Our target was the plasmid mobilization relaxosome protein MobC, from Treponema sp.

Its sequence was: MNKSRPNKITFRLSDVELKAFKQRVEKSGYNNQQFLAKVIFQKPVIEKEAVKALMFELKKQGVNLNQIARSCNSGNTELEKQRILQTIQNLEVIYGRIQSY

The starting minibinder was: SEEEREKNYKKLKKKLEKKIKKAKSDKDIVKAVNETLREAAKLLQKGEITIEAIKEILIPYLQ

The predicted pose of the binder on its target:
Amino acid sequence: MNKSRPNKITFRLSDVELKAFKQRVEKSGYNNQQFLAKVIFQKPVIEKEAVKALMFELKKQGVNLNQIARSCNSGNTELEKQRILQTIQNLEVIYGRIQSY
Amino acid sequence: SEEEREKNYKKLKKKLEKKIKKAKSDKDIVKAVNETLREAAKLLQKGEITIEAIKEILIPYLQ
């Protein structure tokens, strides 16, 4: 009889997942409905397009590393060090974005 | 898992240290670091190592 929330979604949990879910809900002081709504709508699930964009950026770093590998045989070690440091920084930004979603 | 990530951290660190011991020039060091980063990036994509571990292993050789 919840007419303001008429739609229902069903999913399955393992025994371990169910136990963890019940413990979190109990600690929260909310009921299942309230707890799920707060978790879902206060923190967005990462959208498919956002994931796709991040994976594209990650592939670009792989290309950069391949280019550095070819350039290392050319002998400019200070430039290659800078490129490697920049690649690490780029990976850190990419994975910071993933963790924030 | 954290156990798998710790195992990969130790493996990559030891592998790089072996390459550094054999290095005869800065060129060899940069090549070893780049090769290690390429391998680490693949593990990072799978969640099998952390970016903090990668930095800890590699930054000392990039000064």

Every structure and binding effect here was predicted from computer-generated models, and none was measured.

In the first round, the binder changes Asp26→Glu and Gln45→Met together seemed to help predicted binding. Asp26, on the binder's second helix, had sat near the like-charged target residue Glu78. The longer glutamate still had that neighbour, but it also reached the target's Thr77 and formed a salt bridge with its Lys81. Further along the helix, Met45 kept glutamine's contact with target Leu58, while losing Met55 and a backbone hydrogen bond to Tyr95. The salt bridge was a plausible benefit, though neither change was tested alone. Both went into the running best.

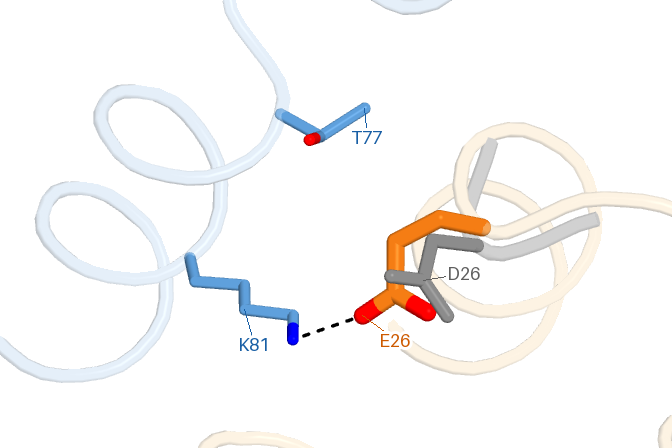
Asp26→Glu beside target Thr77 and Lys81, with the old side chain in gray, the new one in orange and target residues in blue. Dashes in these pictures mark polar contacts in a single prediction; the text counts only contacts that most of the models share.

Round two brought Lys55→Glu, and its predicted consequence was greatly weakened binding. Lys55, on the binder's third helix, had lain against target Glu92 in a salt bridge. The variant could not be placed reliably on the target, presumably because reversing the charge turned an attraction into a repulsion.

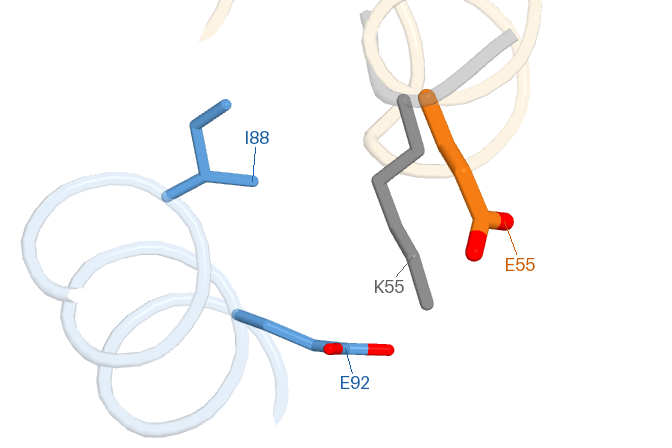
Lys55→Glu, overlaid on the earlier pose, with target Ile88 and Glu92.

Round three paired Lys55→Tyr with Leu62→Trp, probably making a far worse binder, according to the prediction. No dependable binding arrangement emerged. Tyrosine lacked the charge to pair with target Glu92, while tryptophan may have been too bulky where Leu62 had rested against the target's Lys81, Ile84 and Leu85. Either change could have been responsible.

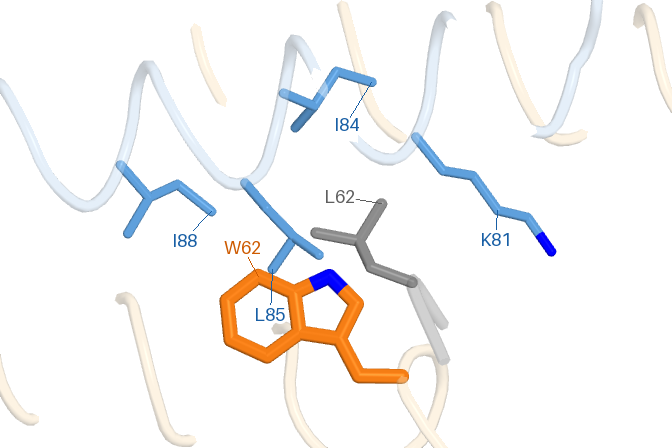
Leu62→Trp, overlaid on the earlier pose, among target Lys81, Ile84, Leu85 and Ile88.

With Glu26→His in round four, the modelled complex seemed much more loosely bound, and its geometry became uncertain. Histidine offered no negative charge to target Lys81, so the lost salt bridge was a likely cause. Any relief from the repulsion with target Glu78 apparently did not compensate.

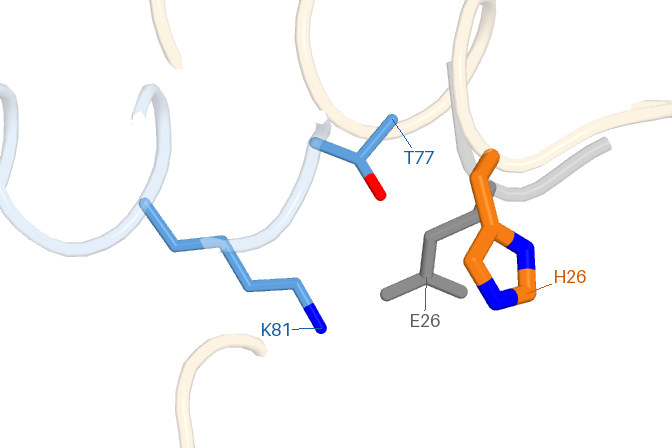
Glu26→His, set on the earlier pose, near target Thr77 and Lys81.

In round five, the Glu26→Thr and Leu44→Glu changes seemed to hurt predicted binding severely, leaving no trustworthy pose. Threonine was short and neutral, a poor substitute as a partner for target Lys81. Meanwhile, glutamate put a charge where the binder's Leu44, late in the second helix, had leaned on target Tyr95. The two effects could not be separated.

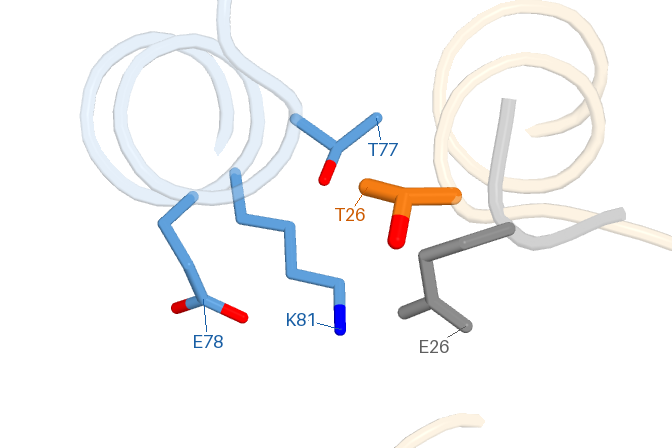
Glu26→Thr, set on the earlier pose, with target Thr77, Glu78 and Lys81.

The computed consequence of Leu58→Gly, in round six, was much weaker binding. The binder's Leu58 had reached from the third helix to target Ile88. Glycine has no side chain to fill that space and tends to destabilize helices, and either effect might explain why the binder found no clear position.

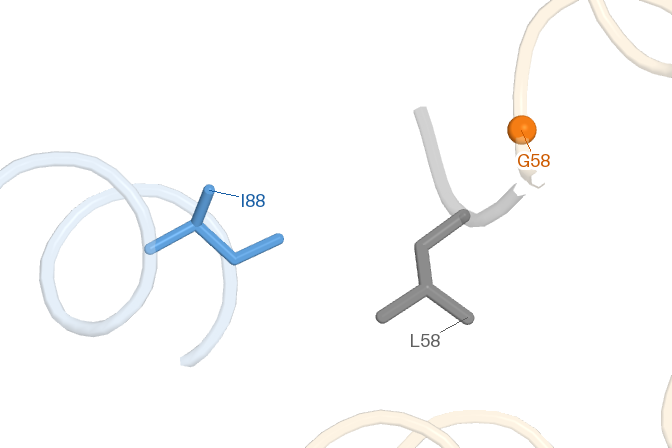
The binder's Leu58→Gly change, superimposed on the earlier pose, facing target Ile88.

For round seven's Leu44→Pro, the prediction pointed to a much poorer binder, with no well-defined complex. Proline cannot donate the backbone hydrogen bond that a helix relies on, so it may have distorted the second helix as well as removing leucine's contact with target Tyr95.

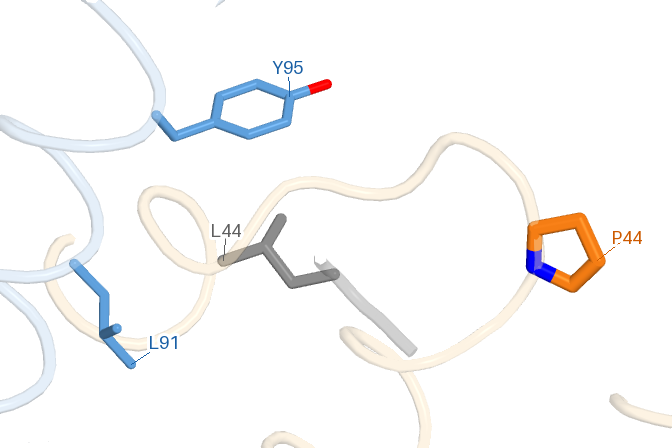
Leu44→Pro, superimposed on the earlier pose, beside target Leu91 and Tyr95.

With Val33→Trp and Lys55→Tyr in round eight, the predicted complex seemed far looser, and the binder's placement was unresolved. Val33, on the second helix, had touched target Ile84 in the starting design, and a large indole ring may have crowded that spot. But tyrosine again removed the charge facing target Glu92, so tryptophan's own effect remained unknown.

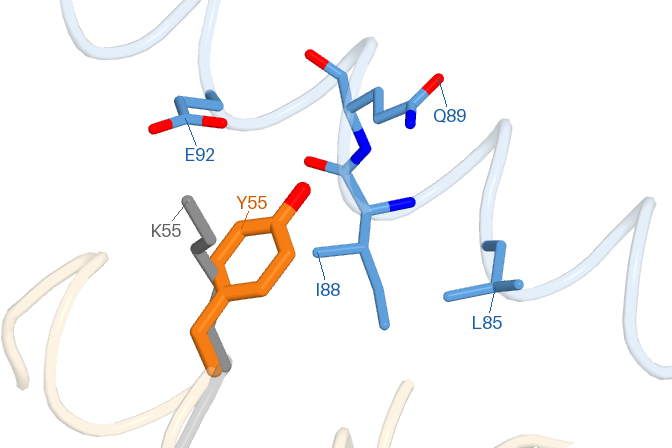
Lys55→Tyr, overlaid on the earlier pose, with target Leu85, Ile88, Gln89 and Glu92.

In round nine, the Asn34→Leu change seemed to hurt predicted binding. The binder's Asn34 had hydrogen-bonded to the backbone of target Leu65 and touched Ile68. Leucine spread across the target's Leu65, Ile68, Ala69 and Ile84, but its side chain could not make that bond, and binder Lys27 lost touch with target Thr77. Broader nonpolar contact apparently did not replace a well-placed polar one.

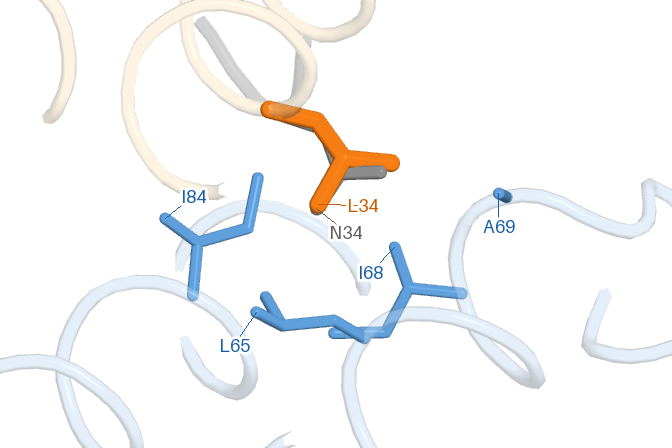
Asn34→Leu among target Leu65, Ile68, Ala69 and Ile84.

Round ten combined Glu26→Gln and Ile51→Leu, with sharply weakened binding as the predicted result. Glutamine kept glutamate's length but lacked the charge for target Lys81. Ile51, on the binder's third helix, had nestled against the target's Leu91, Glu92 and Tyr95, where leucine's different branching may have fitted less well. Without a reliable pose, both explanations stayed tentative.

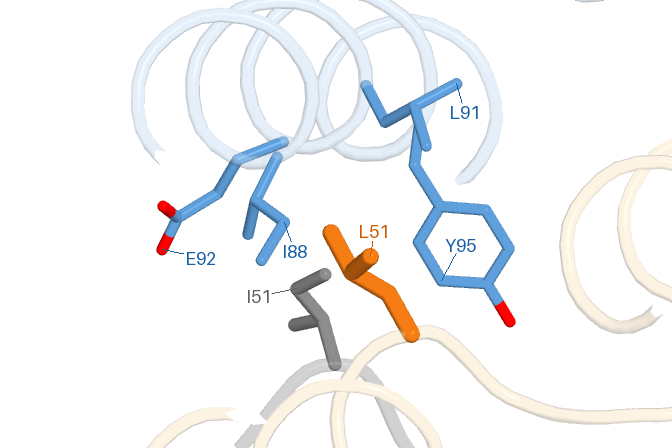
Ile51→Leu beside target Ile88, Leu91, Glu92 and Tyr95.

Leu44→Tyr and Tyr61→Ile, in round eleven, probably made a much worse binder in the model, and no convincing arrangement was found. The first put a rigid ring in place of the leucine against target Tyr95. The second replaced a third-helix residue that had only grazed target Lys81, though it might have supported the binder's own fold.

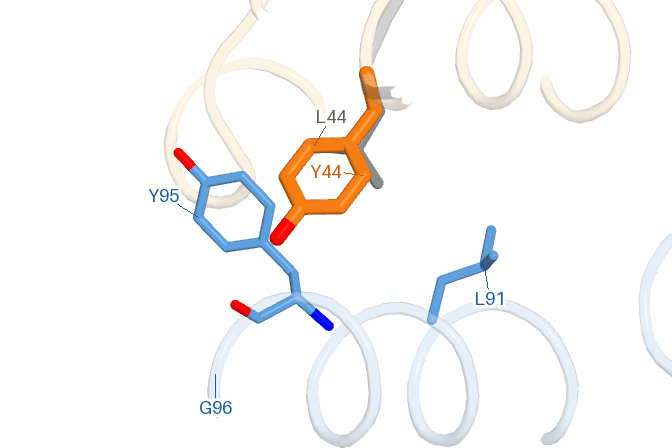
Leu44→Tyr, set on the earlier pose, near target Leu91, Tyr95 and Gly96.

With Leu37→Asn and Ile51→Val in round twelve, the computed complex seemed far less tightly held and had no settled geometry. In the middle of the second helix, Leu37 had met the target's Leu65, Thr87 and Ile88, a largely nonpolar patch that likely suited asparagine poorly. Valine also shortened the side chain facing target Leu91, Glu92 and Tyr95, possibly leaving a gap.

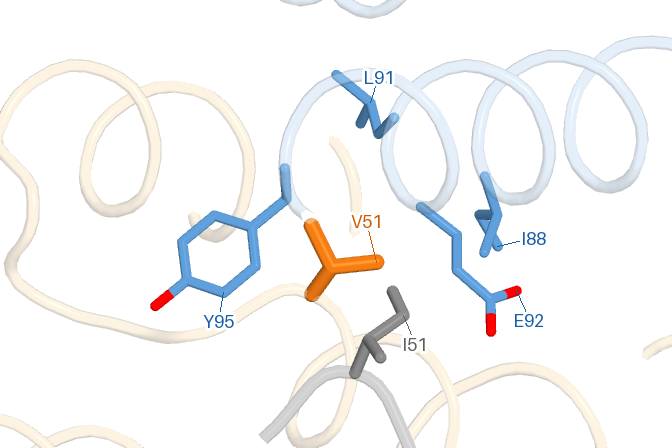
Ile51→Val with target Ile88, Leu91, Glu92 and Tyr95.

In round thirteen, Leu37→Val alone seemed to hurt predicted binding badly, and the binder could not be positioned with confidence. Valine was still hydrophobic, which suggested that this site also needed leucine's reach toward target Leu65 and Ile88. Valine's weaker preference for helices may have contributed.

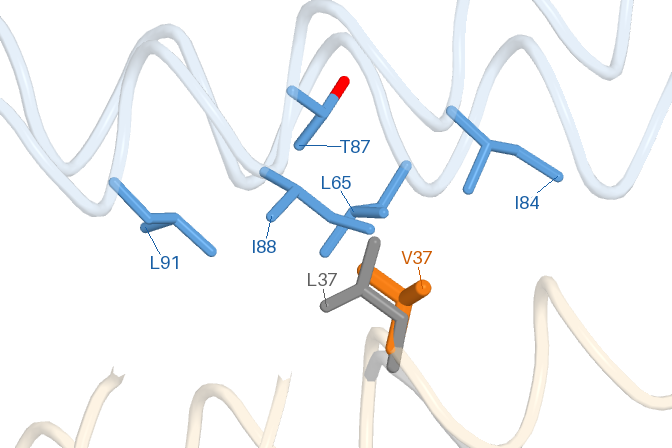
Leu37→Val, overlaid on the earlier pose, among target Leu65, Ile84, Thr87, Ile88 and Leu91.

The expected consequence of Leu44→Phe, in round fourteen, was a large loss of binding strength. Where leucine had touched target Tyr95, the ring also reached Leu54 and Leu91, and binder Arg38 and Met45 picked up target Ala69 and Met55, respectively. However, binder Asn34 lost its hydrogen bond to target Leu65 and its contact with Ile68, and binder Leu37 also came away from Leu65. The ring may have gained local packing by displacing the middle of the helix. The running best was still the design from round one.

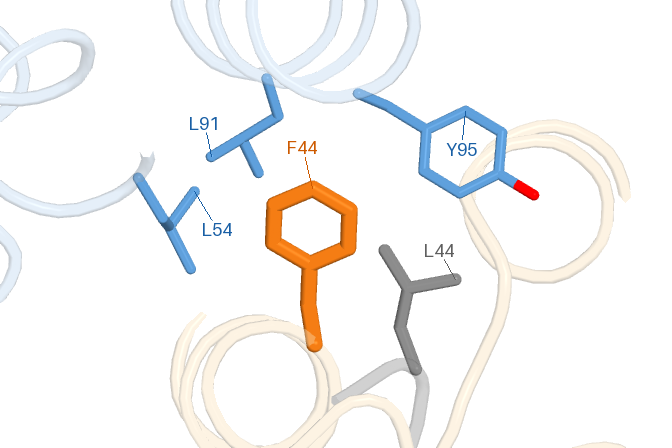
Leu44→Phe beside target Leu54, Leu91 and Tyr95.

For Ala41→Ile, in round fifteen, the prediction was that it probably made a better binder. The small alanine on the second helix had only brushed target Leu65 and Leu91. Isoleucine settled against the target's Gln61 and Leu91, apparently filling spare room. Binder Asn34 shifted its packing from target Ile68 to Leu65, binder Arg38 gained packing against target Asn66, and binder Glu26 let go of target Thr77. Ile41 joined the running best.

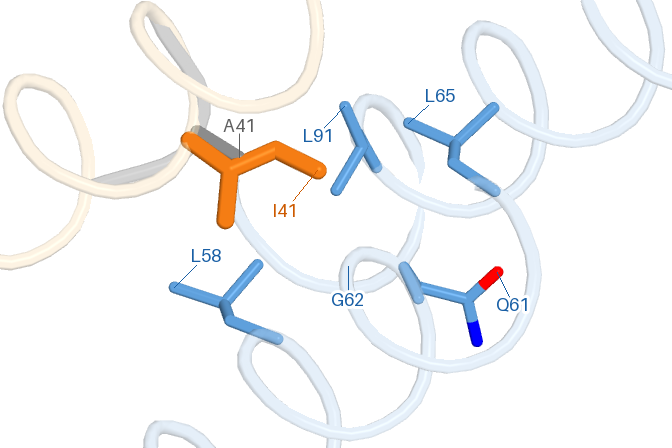
Ala41→Ile, with the old binder laid onto the new pose, among target Leu58, Gln61, Gly62, Leu65 and Leu91.

With Thr36→Ile and Leu44→Met in round sixteen, the modelled complex seemed more tightly bound. Methionine kept leucine's contact with target Tyr95 and extended to target Leu58, perhaps because a flexible chain could adapt where a ring could not. Thr50, in a binder loop, also met Tyr95, while binder Arg38 lost its packing against target Asn66 but kept the hydrogen bond. Binder position 36 made no lasting target contact before or after, though an effect on the fold remained possible. Both changes were kept.

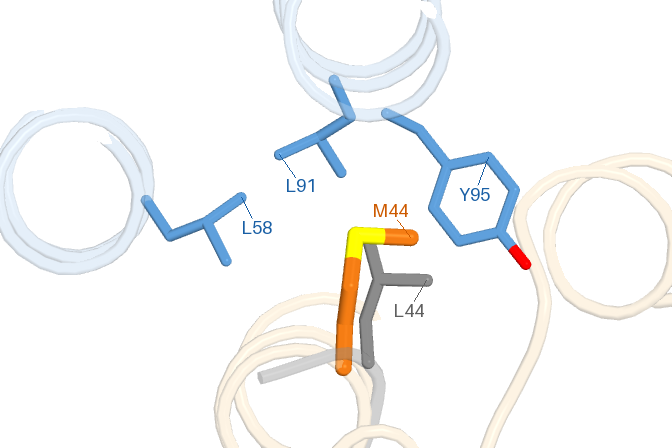
Leu44→Met beside target Leu58, Leu91 and Tyr95.

That design was the best overall and was predicted to bind far better than the start. It carried Asp26→Glu, Thr36→Ile, Ala41→Ile, Leu44→Met and Gln45→Met.

Its sequence was: SEEEREKNYKKLKKKLEKKIKKAKSEKDIVKAVNEILREAIKLMMKGEITIEAIKEILIPYLQ

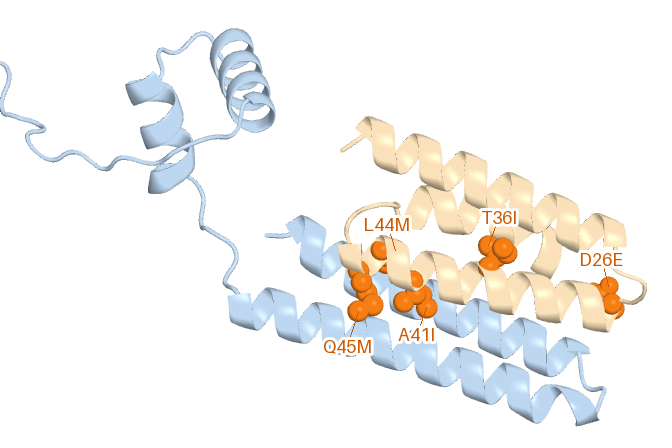
The whole final complex, with the target in pale blue, the binder in pale orange and side chains that differ from the start as orange spheres.

So what did this target want from a binder? The predictions favored well-fitted, nonaromatic hydrophobic side chains along its helices. The binder's Leu37 lay against target Leu65 and Ile88, and its Ile41 against target Leu58, Gln61 and Leu91. Binder Met44 and Met45, each introduced alongside another change, together covered target Met55, Leu58 and Tyr95. On the binder's third helix, the predictions favored keeping Leu58 and, on evidence from paired changes only, Ile51 and Leu62.

Around that packing, they favored specific polar partners: glutamate at binder position 26 for target Lys81, lysine at 55 for target Glu92, and asparagine at 34 for the backbone of target Leu65. Binder Arg38 also hydrogen-bonded to target Asn66, though it was never varied.

They argued against removing or reversing the charges at binder positions 26 and 55, shortening the leucines at 37 and 58, and putting proline or an aromatic ring at 44. Extra bulk improved predicted binding where a small residue seemed to have left room, but not where it came at the cost of Asn34's hydrogen bond.